# Minibinder variants against a DUF309 domain-containing protein

The target is a DUF309 domain-containing protein from Chloroflexota.

Target sequence: MAEQLQFDLIAAHKFFSADNFDKTWEYIEKEDRSHDDNLNMLHASIASLWHWSQREDATPKNLSVGYWQVSRVFSLIGQPEIARMYGLLALKHAETLEPFYKGYAYESLARAEALANNRVVTKHYLEKAHEMVSRTANEEDRRLLSKDLETIR

Starting binder: MTFAERLYQALLEQVEKSPSAAAAFAYIEKHPKRIKFMAVQHHLSEEELARVLRRIRDRIERAARQ

Structure prediction before any mutation:
Amino acid sequence: MAEQLQFDLIAAHKFFSADNFDKTWEYIEKEDRSHDDNLNMLHASIASLWHWSQREDATPKNLSVGYWQVSRVFSLIGQPEIARMYGLLALKHAETLEPFYKGYAYESLARAEALANNRVVTKHYLEKAHEMVSRTANEEDRRLLSKDLETIR
Amino acid sequence: MTFAERLYQALLEQVEKSPSAAAAFAYIEKHPKRIKFMAVQHHLSEEELARVLRRIRDRIERAARQ
Repeated sequence: MAEQLQFDLIAAHKFFSADNFDKTWEYIEKEDRSHDDNLNMLHASIASLWHWSQREDATPKNLSVGYWQVSRVFSLIGQPEIARMYGLLALKHAETLEPFYKGYAYESLARAEALANNRVVTKHYLEKAHEMVSRTANEEDRRLLSKDLETIR
Repeated sequence: MTFAERLYQALLEQVEKSPSAAAAFAYIEKHPKRIKFMAVQHHLSEEELARVLRRIRDRIERAARQ
């Protein structure tokens, strides 16, 4: 008779939400990702986000950052329509956040639309993101967001 | 384990993959967005993050003296 395993679900969600976010970032920064790397990156990003969704202590900031990461992953693997969907979710959860985080939600949308070659919509989201830069009080945060926006063509 | 301790361990793993202590410090200094977003997902304040980074630096410097 197989032994029944016992584990703490609350602790598991806390561990895997953060751990998979960190692993996803390792893949994002990897040079020359293989097909298997892209699959693992995608899986880790979704696992992180899903585990966040199961946490009672998740904040809108946690969800916005999680959705932003998934949107970035879909842009990296050439899926702009899905990246847009997750960028919209990042923006929804950024409604009450500091301009820095709302700016990154707009950054994810601008990046997705640029990948889809939707120039008018890309310009719209870039303008929104730059408005958030101007409202961000911390100089380093302004510089970080501005630098990312400069990479959107 | 606290969430601060989890971030410490995750960053330590990244440092241990680095070819030297100098490369580890350069990585942390050159990836401020990653570190900031990781701190958010570990429920850390800016002050707590600063303490985590100091502990990592101290550990690396101590290991380099041995």

Every structure and every shift in binding described here is a computed prediction, not a measurement.

## 1. M38->H

Mutant M38->H is predicted to bind about as well as the starting sequence. In the binder's second helix, M38 rests against target F21 and D22. Histidine keeps both contacts, hydrogen-bonds to D22 and reaches target W25, while binder F3 and R6 lose touch with target K14 and F15. The gains and losses may cancel, and methionine stays.

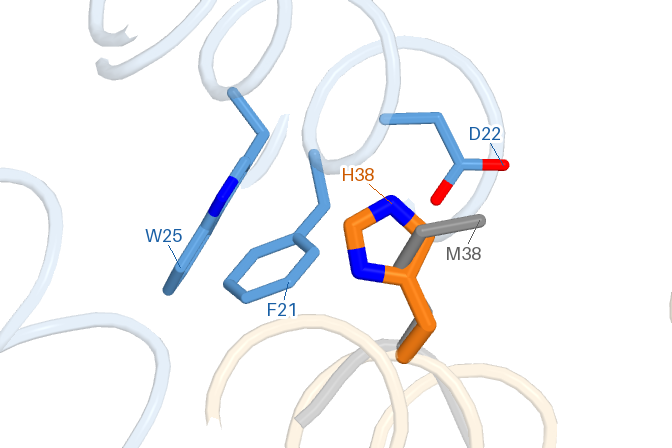
M38->H beside target F21, D22 and W25, with the old side chain gray, the new one orange and target residues blue. Each close-up shows one of several predicted models, with close polar atoms joined by dashes; the description keeps to bonds found in a majority of the models.

## 2. Q41->L

With Q41->L, the modelled complex is likely looser than with the parent sequence. Binder Q41, in helix 2, sits among target F21, W52, N62 and V65 and hydrogen-bonds to both the backbone and side chain of N62. A leucine side chain cannot make those bonds, a plausible cause, although the mutant cannot be placed reliably enough to tell. Glutamine stays.

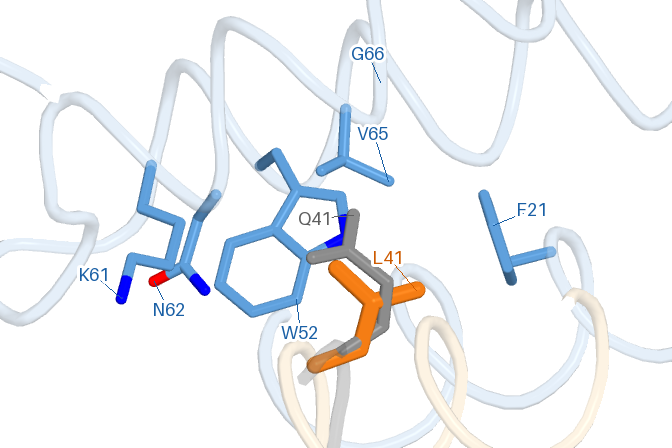
Q41->L with target F21, W52, N62 and V65.

## 3. K33->L

The binder takes K33->L, and predicted binding strengthens. This helix 2 lysine touches target W25 and Y104 and forms a salt bridge with D148, but also lies near the target's positive R72. Leucine keeps the aromatic contacts and adds target W68 and L144. Hydrophobic packing and relief from repulsion seem to outweigh the lost salt bridge. This mutant becomes the parent sequence.

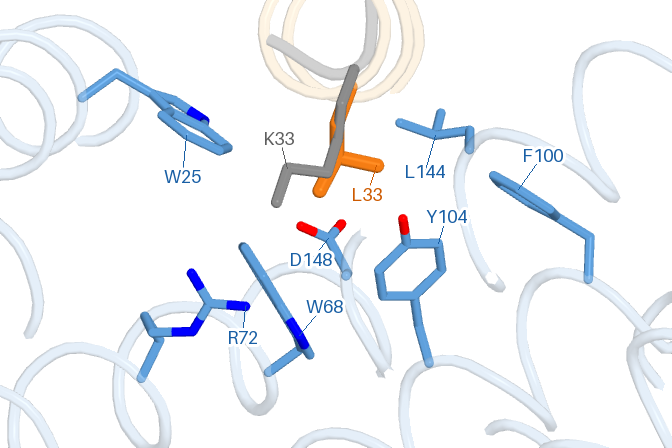
K33->L among target W25, W68, R72, Y104, L144 and D148.

## 4. M38->H with L33 in place

M38->H again: computed binding holds steady against the parent sequence. Histidine hydrogen-bonds to target D22 but this time gives up methionine's contact with target F21. Elsewhere, the hydrogen bond from binder Y27 to target E29 disappears. The change is not kept.

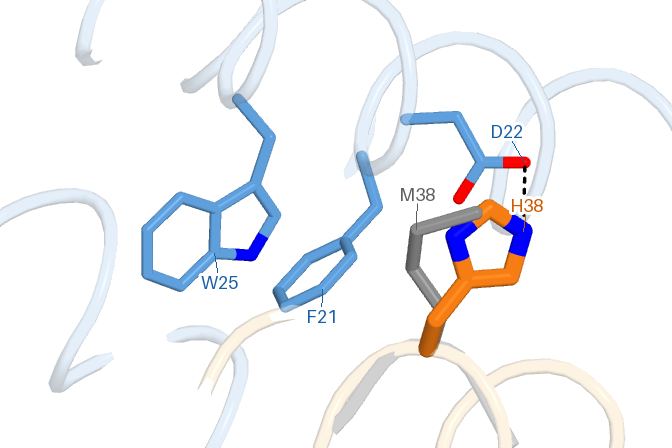
M38->H near target F21, D22 and W25.

## 5. M38->Q

With M38->Q, expected affinity for the target improves. Glutamine stays against target F21 and D22 and adds a hydrogen bond to D22. The shifts elsewhere match those in the preceding mutant, so combining the bond with F21 packing may be what helps. That is only a partial explanation, since histidine managed both in mutant 1 without benefit. Q38 joins L33 in the parent sequence.

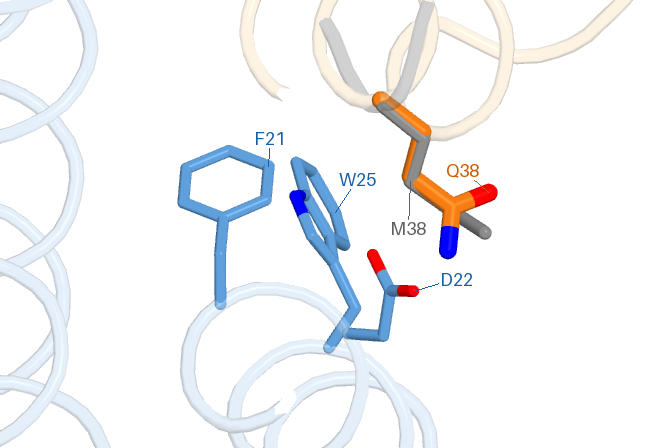
M38->Q near target F21, D22 and W25.

## 6. K30->R

Mutant K30->R behaves like the parent sequence in the prediction. Although position 30 is on binder helix 2, neither side chain makes lasting contact with the target, and the charge is conserved. Lysine stays.

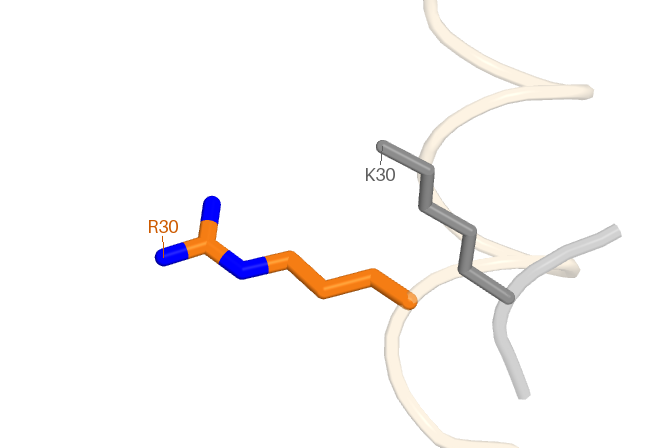
K30->R, with the old binder overlaid on the new pose and no target residue near enough to draw.

## 7. H43->N

The complex bearing H43->N is predicted to be about as tight as before. Binder H43, in the loop after helix 2, leans on target W52 and D57 and hydrogen-bonds to N62. Asparagine retains only the hydrogen bond, which suggests that the ring's packing adds little. Histidine stays.

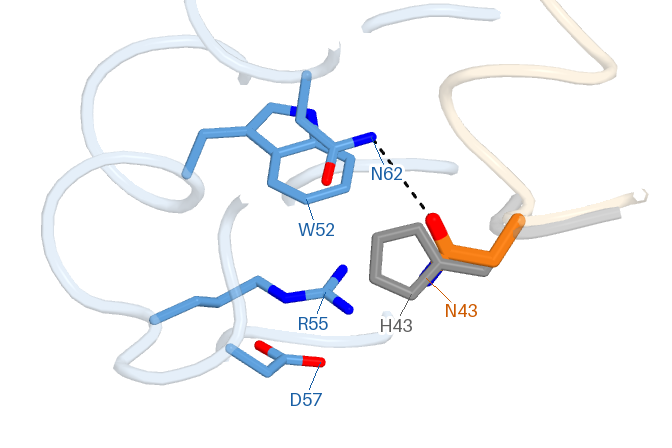
H43->N with target W52, R55, D57 and N62.

## 8. P32->L

The change is P32->L, and a large gain in predicted binding follows. Proline, in binder helix 2, only grazes target L144, whereas leucine settles against both L144 and E140. Binder K36 trades its contact with target F100 for L144, and both it and binder R57 gain salt bridges to target E140. Leucine's longer hydrophobic reach and better fit to a helix may both contribute. L32 enters the parent sequence.

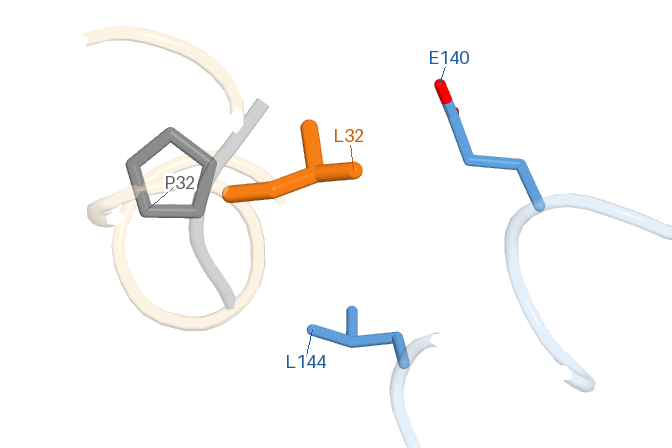
P32->L beside target E140 and L144.

## 9. F37->G

F37->G: modelled binding stays level with the parent sequence. Binder F37, in helix 2, fills a hydrophobic pocket lined by target F21, V65, W68, Y101 and Y104, while glycine merely brushes F21. Emptying such a pocket would normally be costly, and the contacts do not explain the result. Phenylalanine stays.

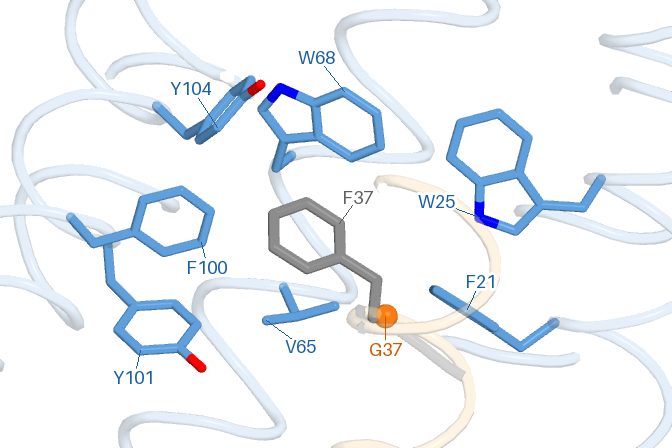
F37->G among target F21, V65, W68, Y101 and Y104.

## 10. R62->E

After R62->E, predicted affinity is maintained. This reverses a charge on binder helix 3, but neither residue engages the target consistently, which probably explains the indifference. The parent sequence keeps arginine.

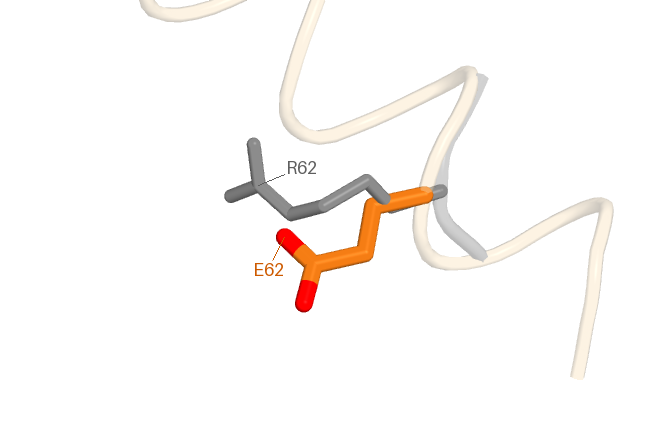
R62->E, with no target residue close enough to show.

## 11. L33->I

Mutant L33->I is computed to be equivalent to the parent sequence. Leucine touches target W25, W68, Y104 and L144, while isoleucine, branched nearer the backbone, meets target F100 and Y104. This aromatic patch apparently accepts either hydrophobic shape. Leucine stays.

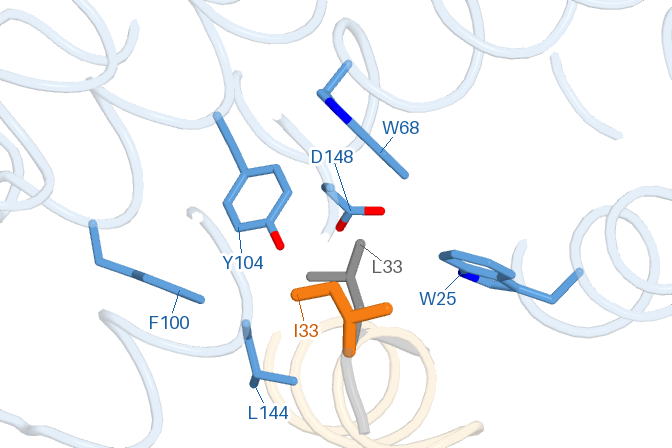
L33->I among target W25, W68, F100, Y104 and L144.

## 12. F3->Y

With F3->Y, the modelled complex is likely no tighter or looser. F3, in binder helix 1, touches target K14 in the starting design but has no persistent partner in the current parent sequence. Tyrosine's added hydroxyl finds none either, and the change is dropped.

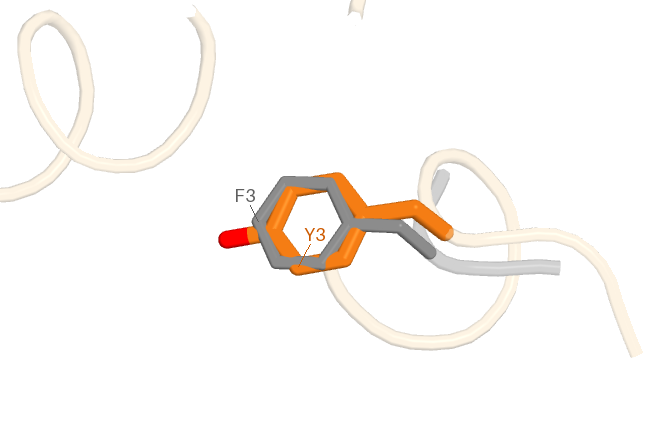
F3->Y, with no target residue within drawing range.

## 13. Q38->M

The binder reverts through Q38->M, with no net effect on predicted binding. Methionine still lies against target F21 and D22 but loses the hydrogen bond to D22. Glutamine's earlier advantage does not show here, perhaps because it matters less once L32 is present. Q38 stays.

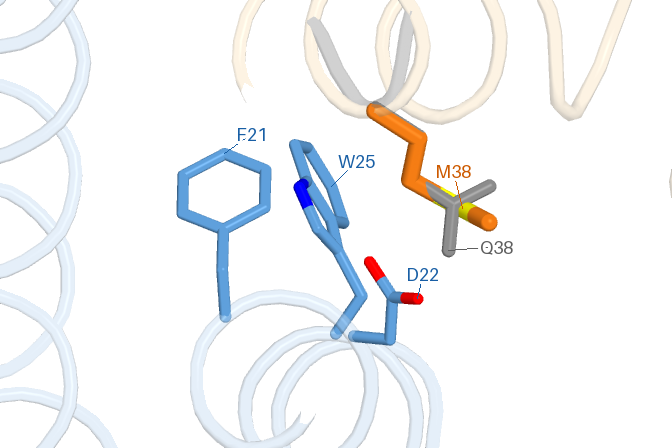
Q38->M beside target F21, D22 and W25.

## 14. L32->M

L32->M: expected binding matches the parent sequence. Methionine covers target E140 and L144 just as leucine does, suggesting that the site suits a sizeable, helix-friendly hydrophobic residue without demanding one exact shape. Leucine is retained.

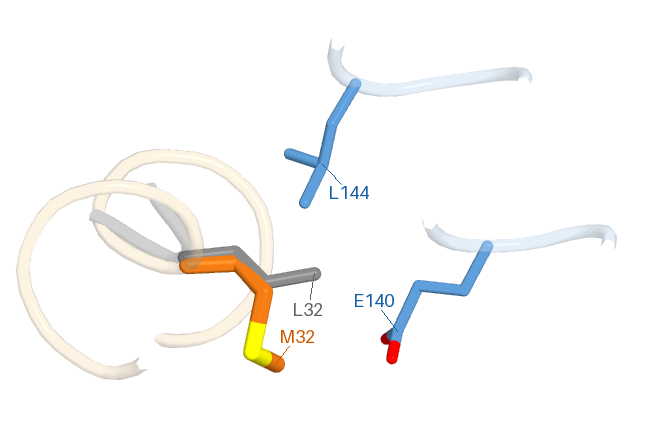
L32->M beside target E140 and L144.

## 15. H43->D

For H43->D, computed affinity is about unchanged. Aspartate gives up the loop histidine's packing on target W52 and D57 and its bond to N62. It gains a salt bridge with target R55 but puts a negative charge near D57, so the effects may offset one another. Histidine stays.

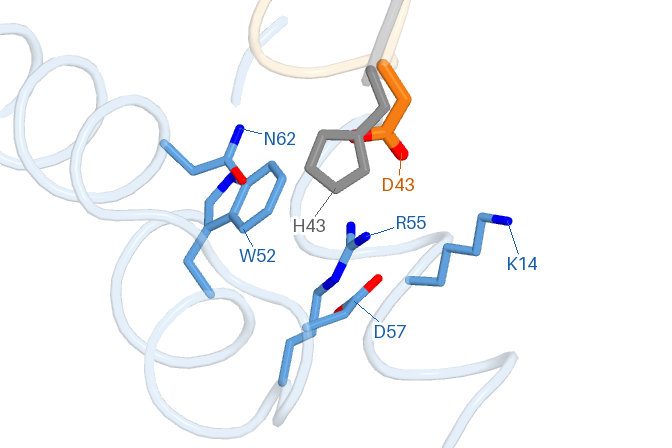
H43->D with target W52, R55, D57 and N62.

## 16. R57->P

Mutant R57->P is predicted to be a weaker binder than the parent sequence. From binder helix 3, R57 forms a salt bridge with target E140, whereas proline makes no stable contact. Proline also lacks the backbone NH that helical hydrogen bonding needs, so the lost charge pair, a disturbed helix or both could be responsible. Arginine stays.

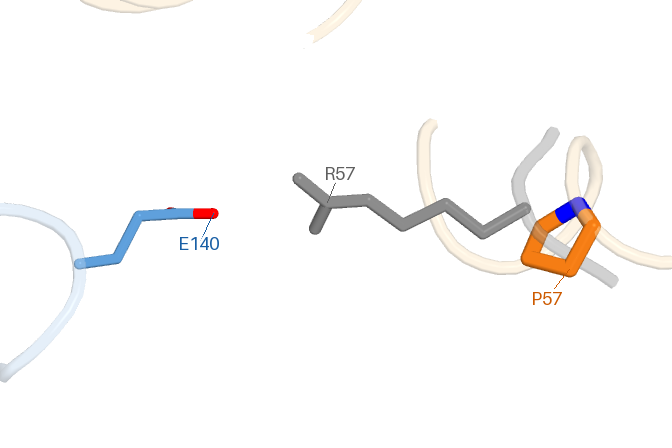
R57->P with target E140.

## The final design and what the target wants

The best design overall carries P32->L + K33->L + M38->Q. It is predicted to bind far better than the start, and its interface is modelled with confidence.

Final sequence: MTFAERLYQALLEQVEKSPSAAAAFAYIEKHLLRIKFQAVQHHLSEEELARVLRRIRDRIERAARQ

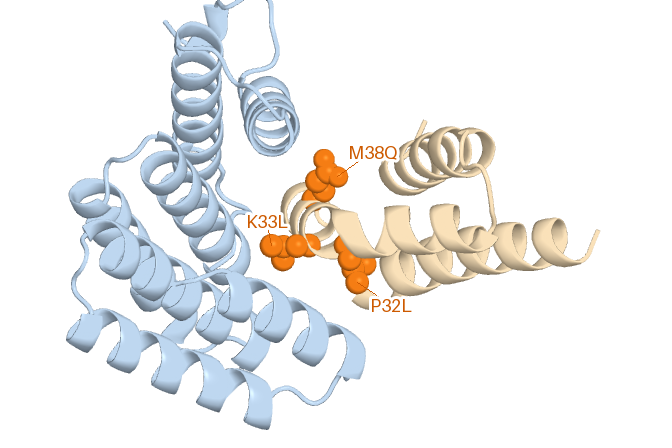
The whole final complex, with the target pale blue, the binder pale orange and side chains that differ from the start as orange spheres.

The predictions favor an interface carried by binder helix 2. Position 32 wants leucine or methionine against target E140 and L144, and position 33 wants leucine or isoleucine in the aromatic patch around target Y104. At 41 they favor glutamine, hydrogen-bonded to target N62. Glutamine also suits position 38, beside target F21 and D22, though methionine does as well once L32 is present. Positive side chains at binder 36 and 57 complement target E140, with K36 also reaching target D141.

Binder R34, V40 and H42 contact target E29, N62 and D22 respectively, but like K36 they are never varied, so their importance is untested. Binder F37 fills a hydrophobic pocket yet tolerates glycine, loop position 43 accepts asparagine or aspartate, and the changes tried at 3, 30 and 62 make little difference. The predictions argue against proline at 32 or 57, lysine at 33 and leucine at 41.